Researcher: How does a nanobody grip a site where exposed strand backbone and nonpolar side chains lie beside loops carrying both kinds of charge? The target is a Streptococcus cell wall surface anchor family protein, or possibly one domain of it.

Target: MRHFRPTLVSVNYSNGNYRFDNLAKYNADGSEISYTVEEFDVPFGYEVSYDQSHLNITNTYKPSVISVEGIKIWNYGDDQDGKRPTSITVNLLADGQKVAEKTVTAADNWKYRFTNLKEFKDELGADGQPVAINYTVTENSVVDYTAEVKGYDIVNTYTPKTVEISGLKTWHDGDN

Starting nanobody: EVQLVESGGGLVQAGGSLRLSCVASGIREMRAVHAWYRQPPGNERDWVATIDMWTKYVADSVKGRFTVSRDNAKNTLYLQMNSLEPEDTATYYCWDGKQLIWGQGTLVTVSS

A model of the two together, with the target as the first chain:
Amino acid sequence: MRHFRPTLVSVNYSNGNYRFDNLAKYNADGSEISYTVEEFDVPFGYEVSYDQSHLNITNTYKPSVISVEGIKIWNYGDDQDGKRPTSITVNLLADGQKVAEKTVTAADNWKYRFTNLKEFKDELGADGQPVAINYTVTENSVVDYTAEVKGYDIVNTYTPKTVEISGLKTWHDGDN
Amino acid sequence: EVQLVESGGGLVQAGGSLRLSCVASGIREMRAVHAWYRQPPGNERDWVATIDMWTKYVADSVKGRFTVSRDNAKNTLYLQMNSLEPEDTATYYCWDGKQLIWGQGTLVTVSS
Repeated sequence: MRHFRPTLVSVNYSNGNYRFDNLAKYNADGSEISYTVEEFDVPFGYEVSYDQSHLNITNTYKPSVISVEGIKIWNYGDDQDGKRPTSITVNLLADGQKVAEKTVTAADNWKYRFTNLKEFKDELGADGQPVAINYTVTENSVVDYTAEVKGYDIVNTYTPKTVEISGLKTWHDGDN
Repeated sequence: EVQLVESGGGLVQAGGSLRLSCVASGIREMRAVHAWYRQPPGNERDWVATIDMWTKYVADSVKGRFTVSRDNAKNTLYLQMNSLEPEDTATYYCWDGKQLIWGQGTLVTVSS
């Protein structure tokens, strides 16, 4: 008794249904042909699976995910007039578009994390390779501080308030 | 070609609730980053909420009051808005991060 060996038929799964007509029913020896299917050109970010018959195809979206995390750094001088705020807001931008924010406090040890972020755009690049989503962060303005973003770390440096004064200096030599 | 159509806006009393809907046509759709923004009268468009496959982000100003969700079968993004306040008055827009497109907006007016 010979073991069963299914015949593979490939499909392009573009419209949700597929059909093959006029397939041979029998091998030359009179045994029935058992057919299975395989999807080619599975879209990027999808994982293909088949049921027990290997005739029903399911595409499941399973993108790669990453995290973005960083710390808030405060640069004080010895200036006792400048007080650190109790919180800051960190904005997350995906390719320049704000998509999330977090409030970060001293209770958080000035650390923040955005999790479960999609790593790649859904469309491949011109070279057929995945294209990473460019994540950046910004901070909402903090009074009296100048912000610098270094990767995902945010450094605020105290910028004291200033005033302008002016006046006139006059020389009077032996004259009143 | 993909279009986004918001609905569910209207006039509501403070403390009330509304559910906004954003229907996407022609989308293979639930893999895109989807977000809600709002534009108060005379102000810039402001981020409200984002939903990705596993994660929901909500602006701190509406946390606990607004919830974002999706219905894959209907290609629809939702924004549930509870405990509405007059400062929530705005035109609400949905955004599709894959297609980089905006809907036309739905006006929400919250009265005192």

Modeller: It has to pair polar groups while covering nonpolar surface. Every structure and outcome here, however plausible, is computed rather than measured. Numbering runs sequentially along each chain, and all substitutions are in the binder.

Researcher: Suppose the starting design, our incumbent, acquires R31K and A32L in CDR1, with T50S and A59F in CDR2. Which way would binding move?

Modeller: Sharply downward, the prediction says. Originally, binder R31 rests on target Y61, and T50 both packs against target V99 and hydrogen-bonds to its backbone. Binder A32 and A59 only graze the surface. The variant has no reliable pose, so the cause stays open.

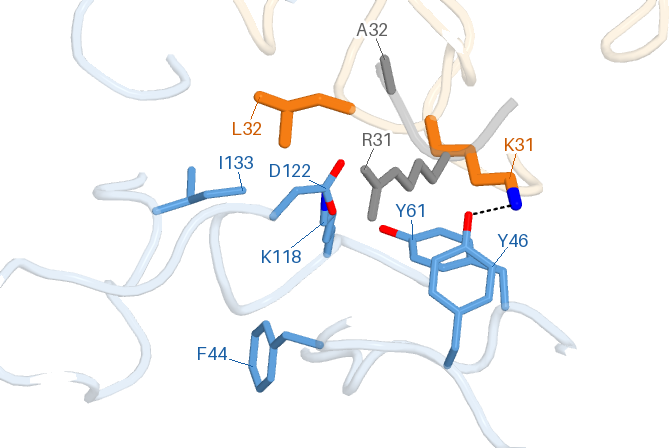
R31K and A32L near target Y61, K118 and D122, with old side chains gray, new ones orange and target residues blue. In every panel, a dashed line is a polar contact in that particular model; the text counts only contacts that most of the models share.

Researcher: What does T55G, in CDR2, do to complex formation?

Modeller: It is predicted to be strongly disfavoured. Binder T55 only brushes target T115 and N116, so contacts hardly explain why no dependable pose emerges. Glycine may make the loop too flexible.

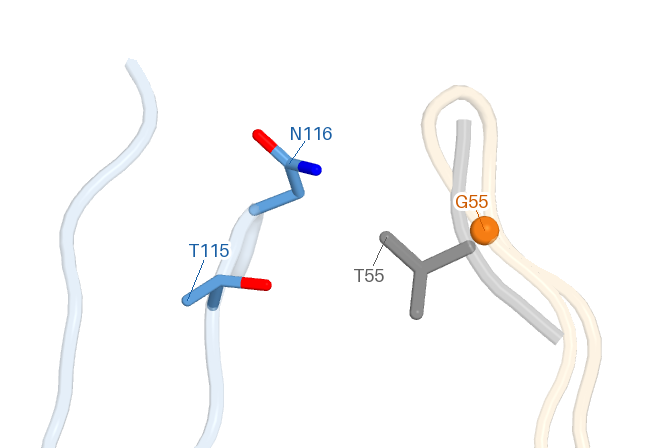
T55G laid onto the earlier pose, beside target T115 and N116.

Researcher: Does Y57L, also in CDR2, improve binding, or is it a liability?

Modeller: It's a predicted liability. Binder Y57 lies against target A100 and L117 and hydrogen-bonds to the backbone of T115. Leucine has neither ring nor hydroxyl, which may be why its complex is uncertain.

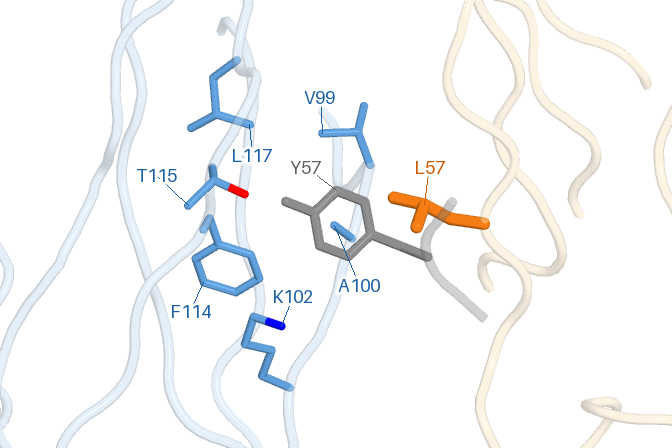
Y57L among target A100, F114, T115 and L117.

Researcher: Does a variant with R31G, T50Y, Y57T and, in CDR3, K98T hold on more tightly?

Modeller: Seemingly not; its modelled grip loosens greatly. This replaces the side chains meeting target Y61, V99, A100 and D122 all at once. No trustworthy pose remains to apportion the blame.

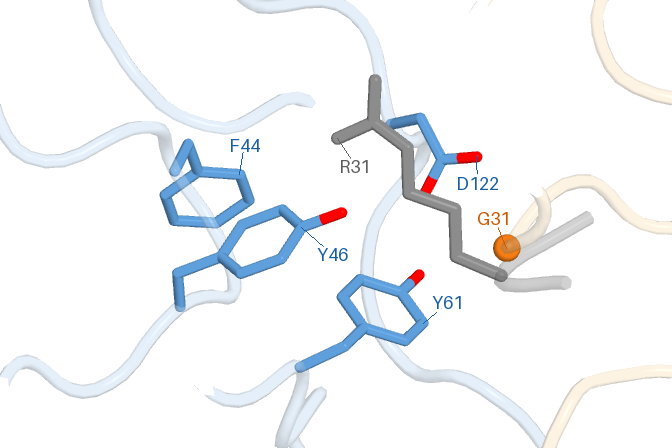
R31G near target Y46, Y61 and D122.

Researcher: If the incumbent takes R31N, G97L and K98W, where does binding go?

Modeller: Upward, in the prediction. Binder G97 has no lasting contact, whereas leucine reaches target A94, plausibly covering nonpolar surface. Binder position 98 trades target D122 for K118, and N31 only skims target Y61. The three share the credit and are carried forward.

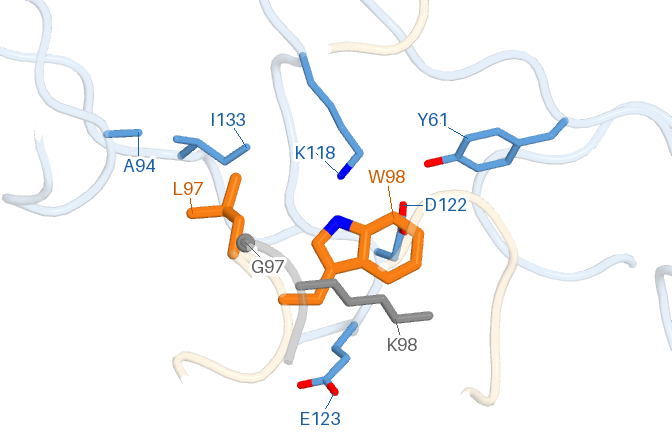
K98W and G97L with target A94, K118 and D122.

Researcher: How does complex formation respond to A32N, V33L, W54D and Q99Y?

Modeller: It is predicted to be favoured, and all four join the incumbent. Binder positions 32 and 33, previously without stable contacts, now engage: N32 hydrogen-bonds through its backbone to target D122, and L33 packs against target V99. Binder N31 also gains a hydrogen bond to target Y46, while position 99 still just grazes target E123. These gains apparently outweigh losing binder W54's packing on target P63, V65 and N116, and W98's on K118.

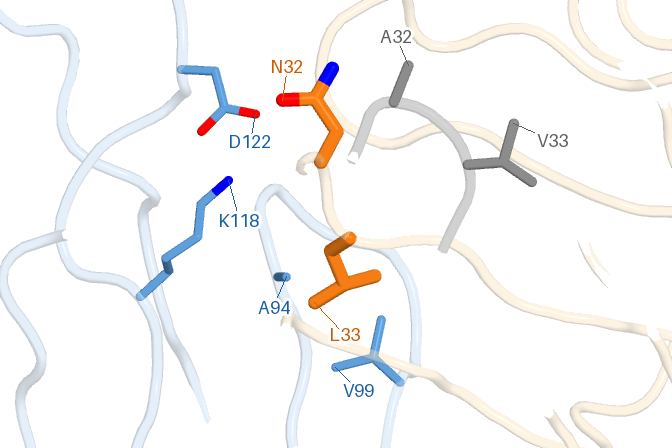
A32N and V33L near target V99 and D122, with the old binder laid onto the new pose.

Researcher: Are T50Y, D52E and T55N, all in CDR2, a help or a liability?

Modeller: A severe liability, as modelled. Binder E52 reaches target K118 and N55 bonds to the backbone of target T115. But Y50, though still against target V99, loses threonine's backbone hydrogen bond. Binder L33 also leaves V99, and framework Y37 leaves target Q97, so the bulky ring may be crowding its neighbours.

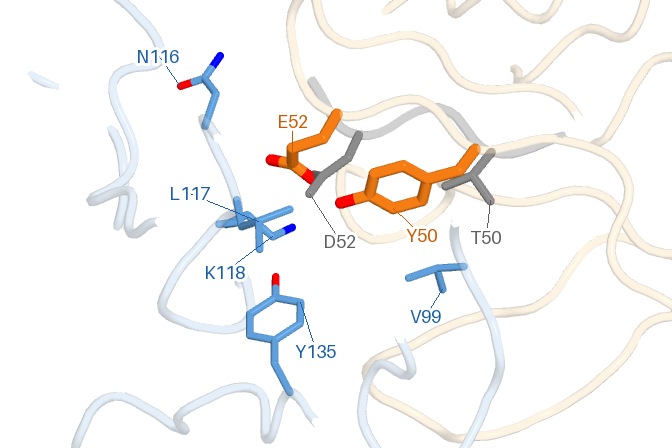
D52E and T50Y beside target V99 and K118.

Researcher: Is the hold tighter with N32D, L33D, Y57H and L97I?

Modeller: No, it is predicted to be far looser. Binder D32 gains a salt bridge to target K118 but sits near the like-charged D122. Binder D33 gives up target V99, a nonpolar partner ill suited to a carboxylate. Binder H57 keeps target A100 while losing F114 and T115, and I97 loses target D95. The salt bridge apparently cannot repay those losses.

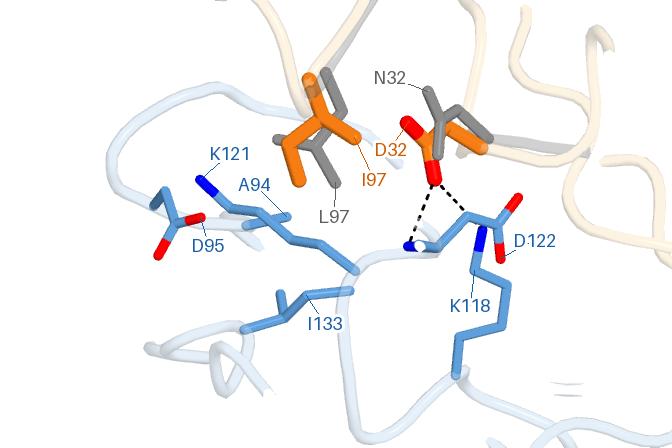
L97I and N32D with target A94, D95, K118, D122 and I133.

Researcher: Give the incumbent W98E, in CDR3. Which direction does binding take?

Modeller: Upward, most likely, by the prediction, so E98 is kept. Binder W98 by now lies against target K121 and E123, hydrogen-bonding to the latter. Glutamate packs along K121, D122 and E123, bonds to the backbones of both acidic residues, and uses its own backbone to bond to K121. That network seems to outweigh the nearby like charges and binder Y37's lost contact with target Q97.

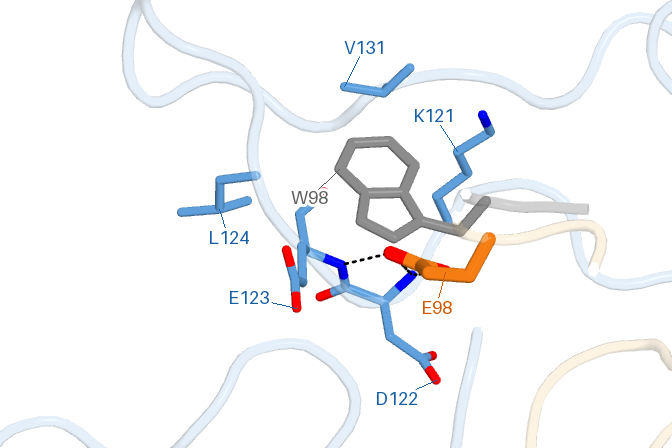
W98E beside target K121, D122 and E123.

Researcher: What is the outlook for complex formation with R28M and E29L in CDR1, plus T50N?

Modeller: It is predicted to be heavily disfavoured. Binder position 28 loses target Y13, and 29 loses its faint touch on target Y46. Binder N50 scarcely reaches target V99, and both it and framework W47 lose their hydrogen bonds to that backbone. Threonine's compact pairing of hydroxyl and methyl may be the particular fit here, though no round changes it alone.

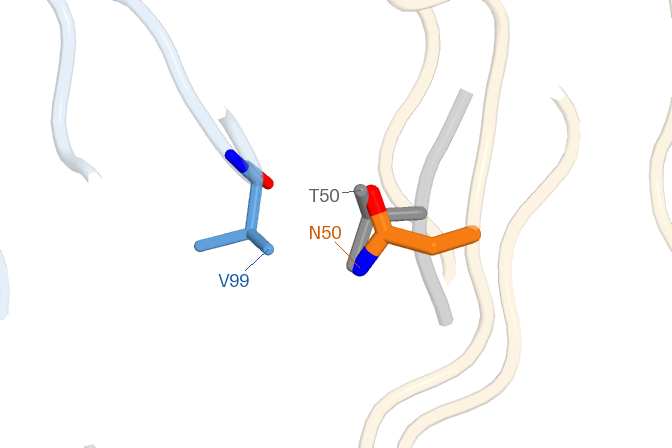
T50N next to target V99.

Researcher: Do N31R, Y57H, L97M and E98S improve binding or detract from it?

Modeller: They detract, in the model. Binder R31 forms a salt bridge with target D122 but abandons Y46 and Y61. Binder H57 loses target F114, M97 retains only target I133, and S98 is probably too short to maintain glutamate's network.

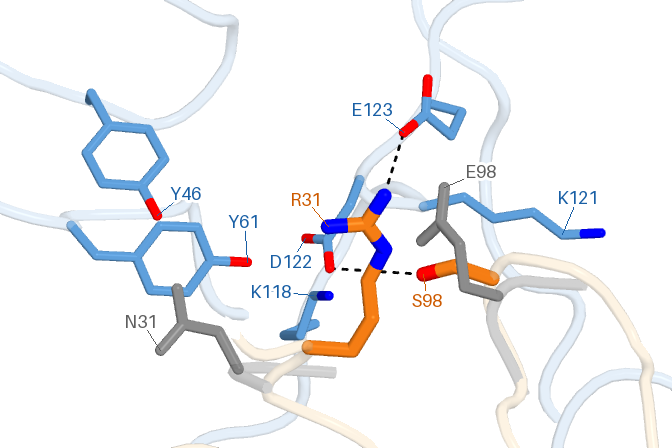
E98S and N31R with target Y46, Y61, K121, D122 and E123.

Researcher: Does the variant with R28T, L33F, M53G and E98W cling more firmly?

Modeller: Seemingly not; the computed grip is much weaker. The replaced side chains meet target Y13, V99 and the K121 loop, with binder M53 spanning target Y61, P63 and K118. Glycine cannot supply that packing, but without a credible pose the culprit is unknown.

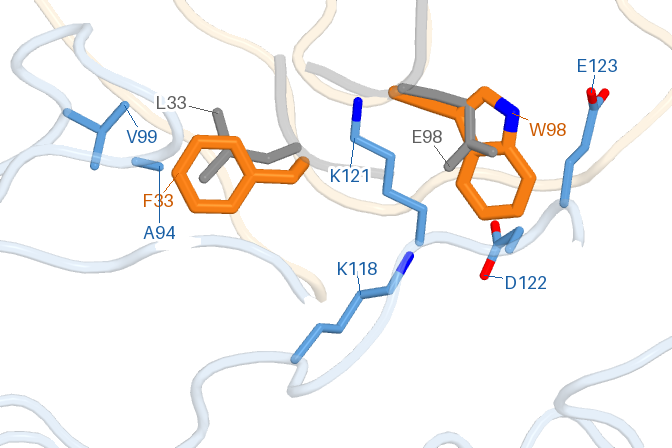
E98W and L33F laid onto the earlier pose, near target V99, K121, D122 and E123.

Researcher: Were the incumbent to gain D52E, T55I and E98D, how would binding shift?

Modeller: Probably nowhere; the prediction stays flat and the incumbent stands. Binder E52 and I55 turn glancing contacts into packing on target K118 and N116, respectively. The shorter D98 keeps hydrogen bonds to target K121 and D122 but loses E123. Gains and losses may cancel.

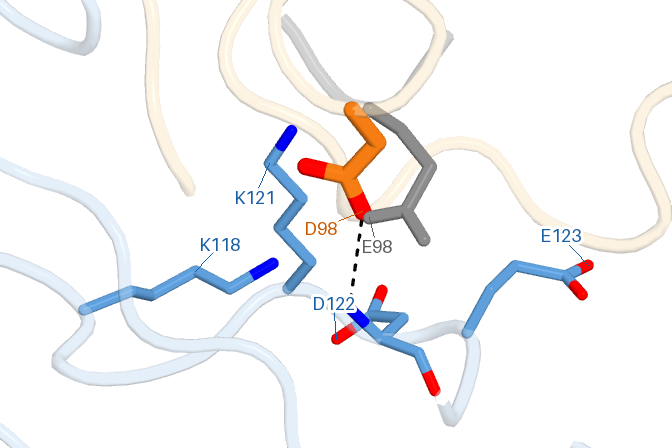
E98D beside target K121, D122 and E123.

Researcher: What do M53D, T55D, Y57D and E98W mean for complex formation?

Modeller: It is predicted to be greatly disfavoured, and the pose changes. Binder D53 now bonds to target T115 and N116, D55 forms a salt bridge with target K102, and D57 is nearly disengaged. Binder W98 takes over target Y61, P63 and K118, formerly covered by M53. Replacing CDR2's nonpolar surface with charge may dislodge the original arrangement.

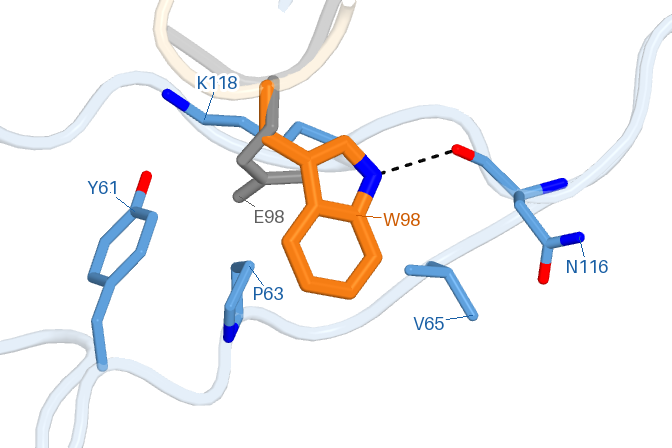
E98W near target Y61, P63 and K118, with the old binder laid onto the new pose.

Researcher: Are E29Q, Y99F and L100D an improvement or a liability?

Modeller: Neither; they're predicted to be neutral and aren't adopted. Binder Q29 gains a hydrogen bond to target D122. In CDR3, F99 still packs against target E123 but lacks the hydrogen bond Y99 now makes there, and D100 loses leucine's marginal contacts. The exchange looks roughly even.

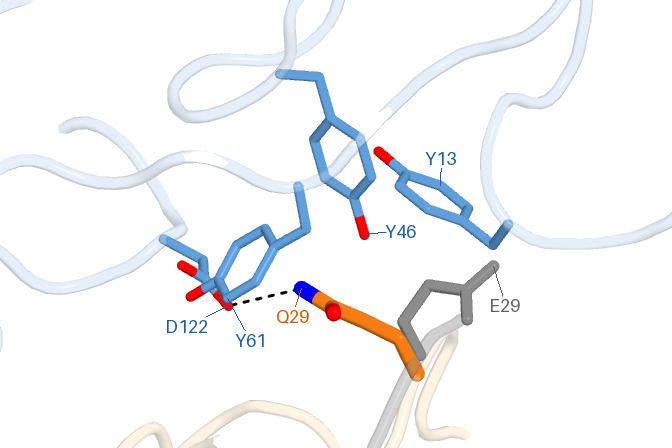
E29Q with target Y46 and D122.

Researcher: Which design comes out best overall?

Modeller: The incumbent from the W98E round. It carries R31N, A32N, V33L, W54D, G97L, K98E and Q99Y, has a confidently modelled interface, and is predicted to bind far better than the start.

Final nanobody: EVQLVESGGGLVQAGGSLRLSCVASGIREMNNLHAWYRQPPGNERDWVATIDMDTKYVADSVKGRFTVSRDNAKNTLYLQMNSLEPEDTATYYCWDLEYLIWGQGTLVTVSS

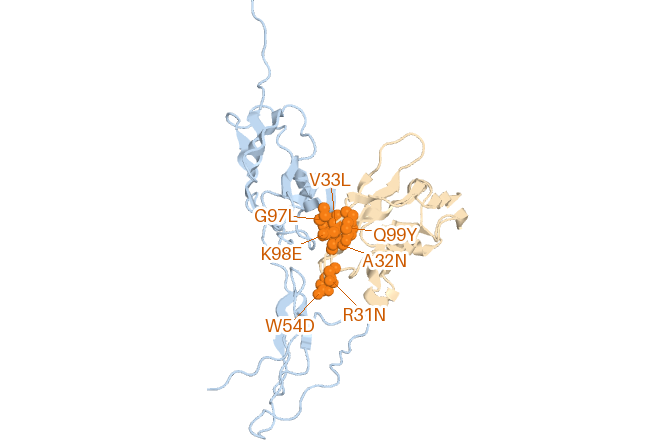
The whole final complex, with the target pale blue, the binder pale orange and side chains that differ from the start as orange spheres.

Researcher: So what does this target want from a binder?

Modeller: The predictions favour pairing with the backbone of target K98 and V99, through binder Y37, W47 and T50, with L33 covering V99's side chain. They favour tyrosine at binder 57 against target A100 and F114, methionine at 53 over target Y61 and P63, and leucine at 97 against target A94 and I133. Binder N31 supplies a hydrogen bond to target Y46, and an acidic residue at 98 engages the backbone of the target's K121 loop. The clearest single-substitution evidence supports Y57, E98 and avoiding glycine at 55; the rest is inferred from contacts and combined changes. The predictions also caution against replacing T50, putting aspartate on nonpolar patches, and giving up packing for a salt bridge.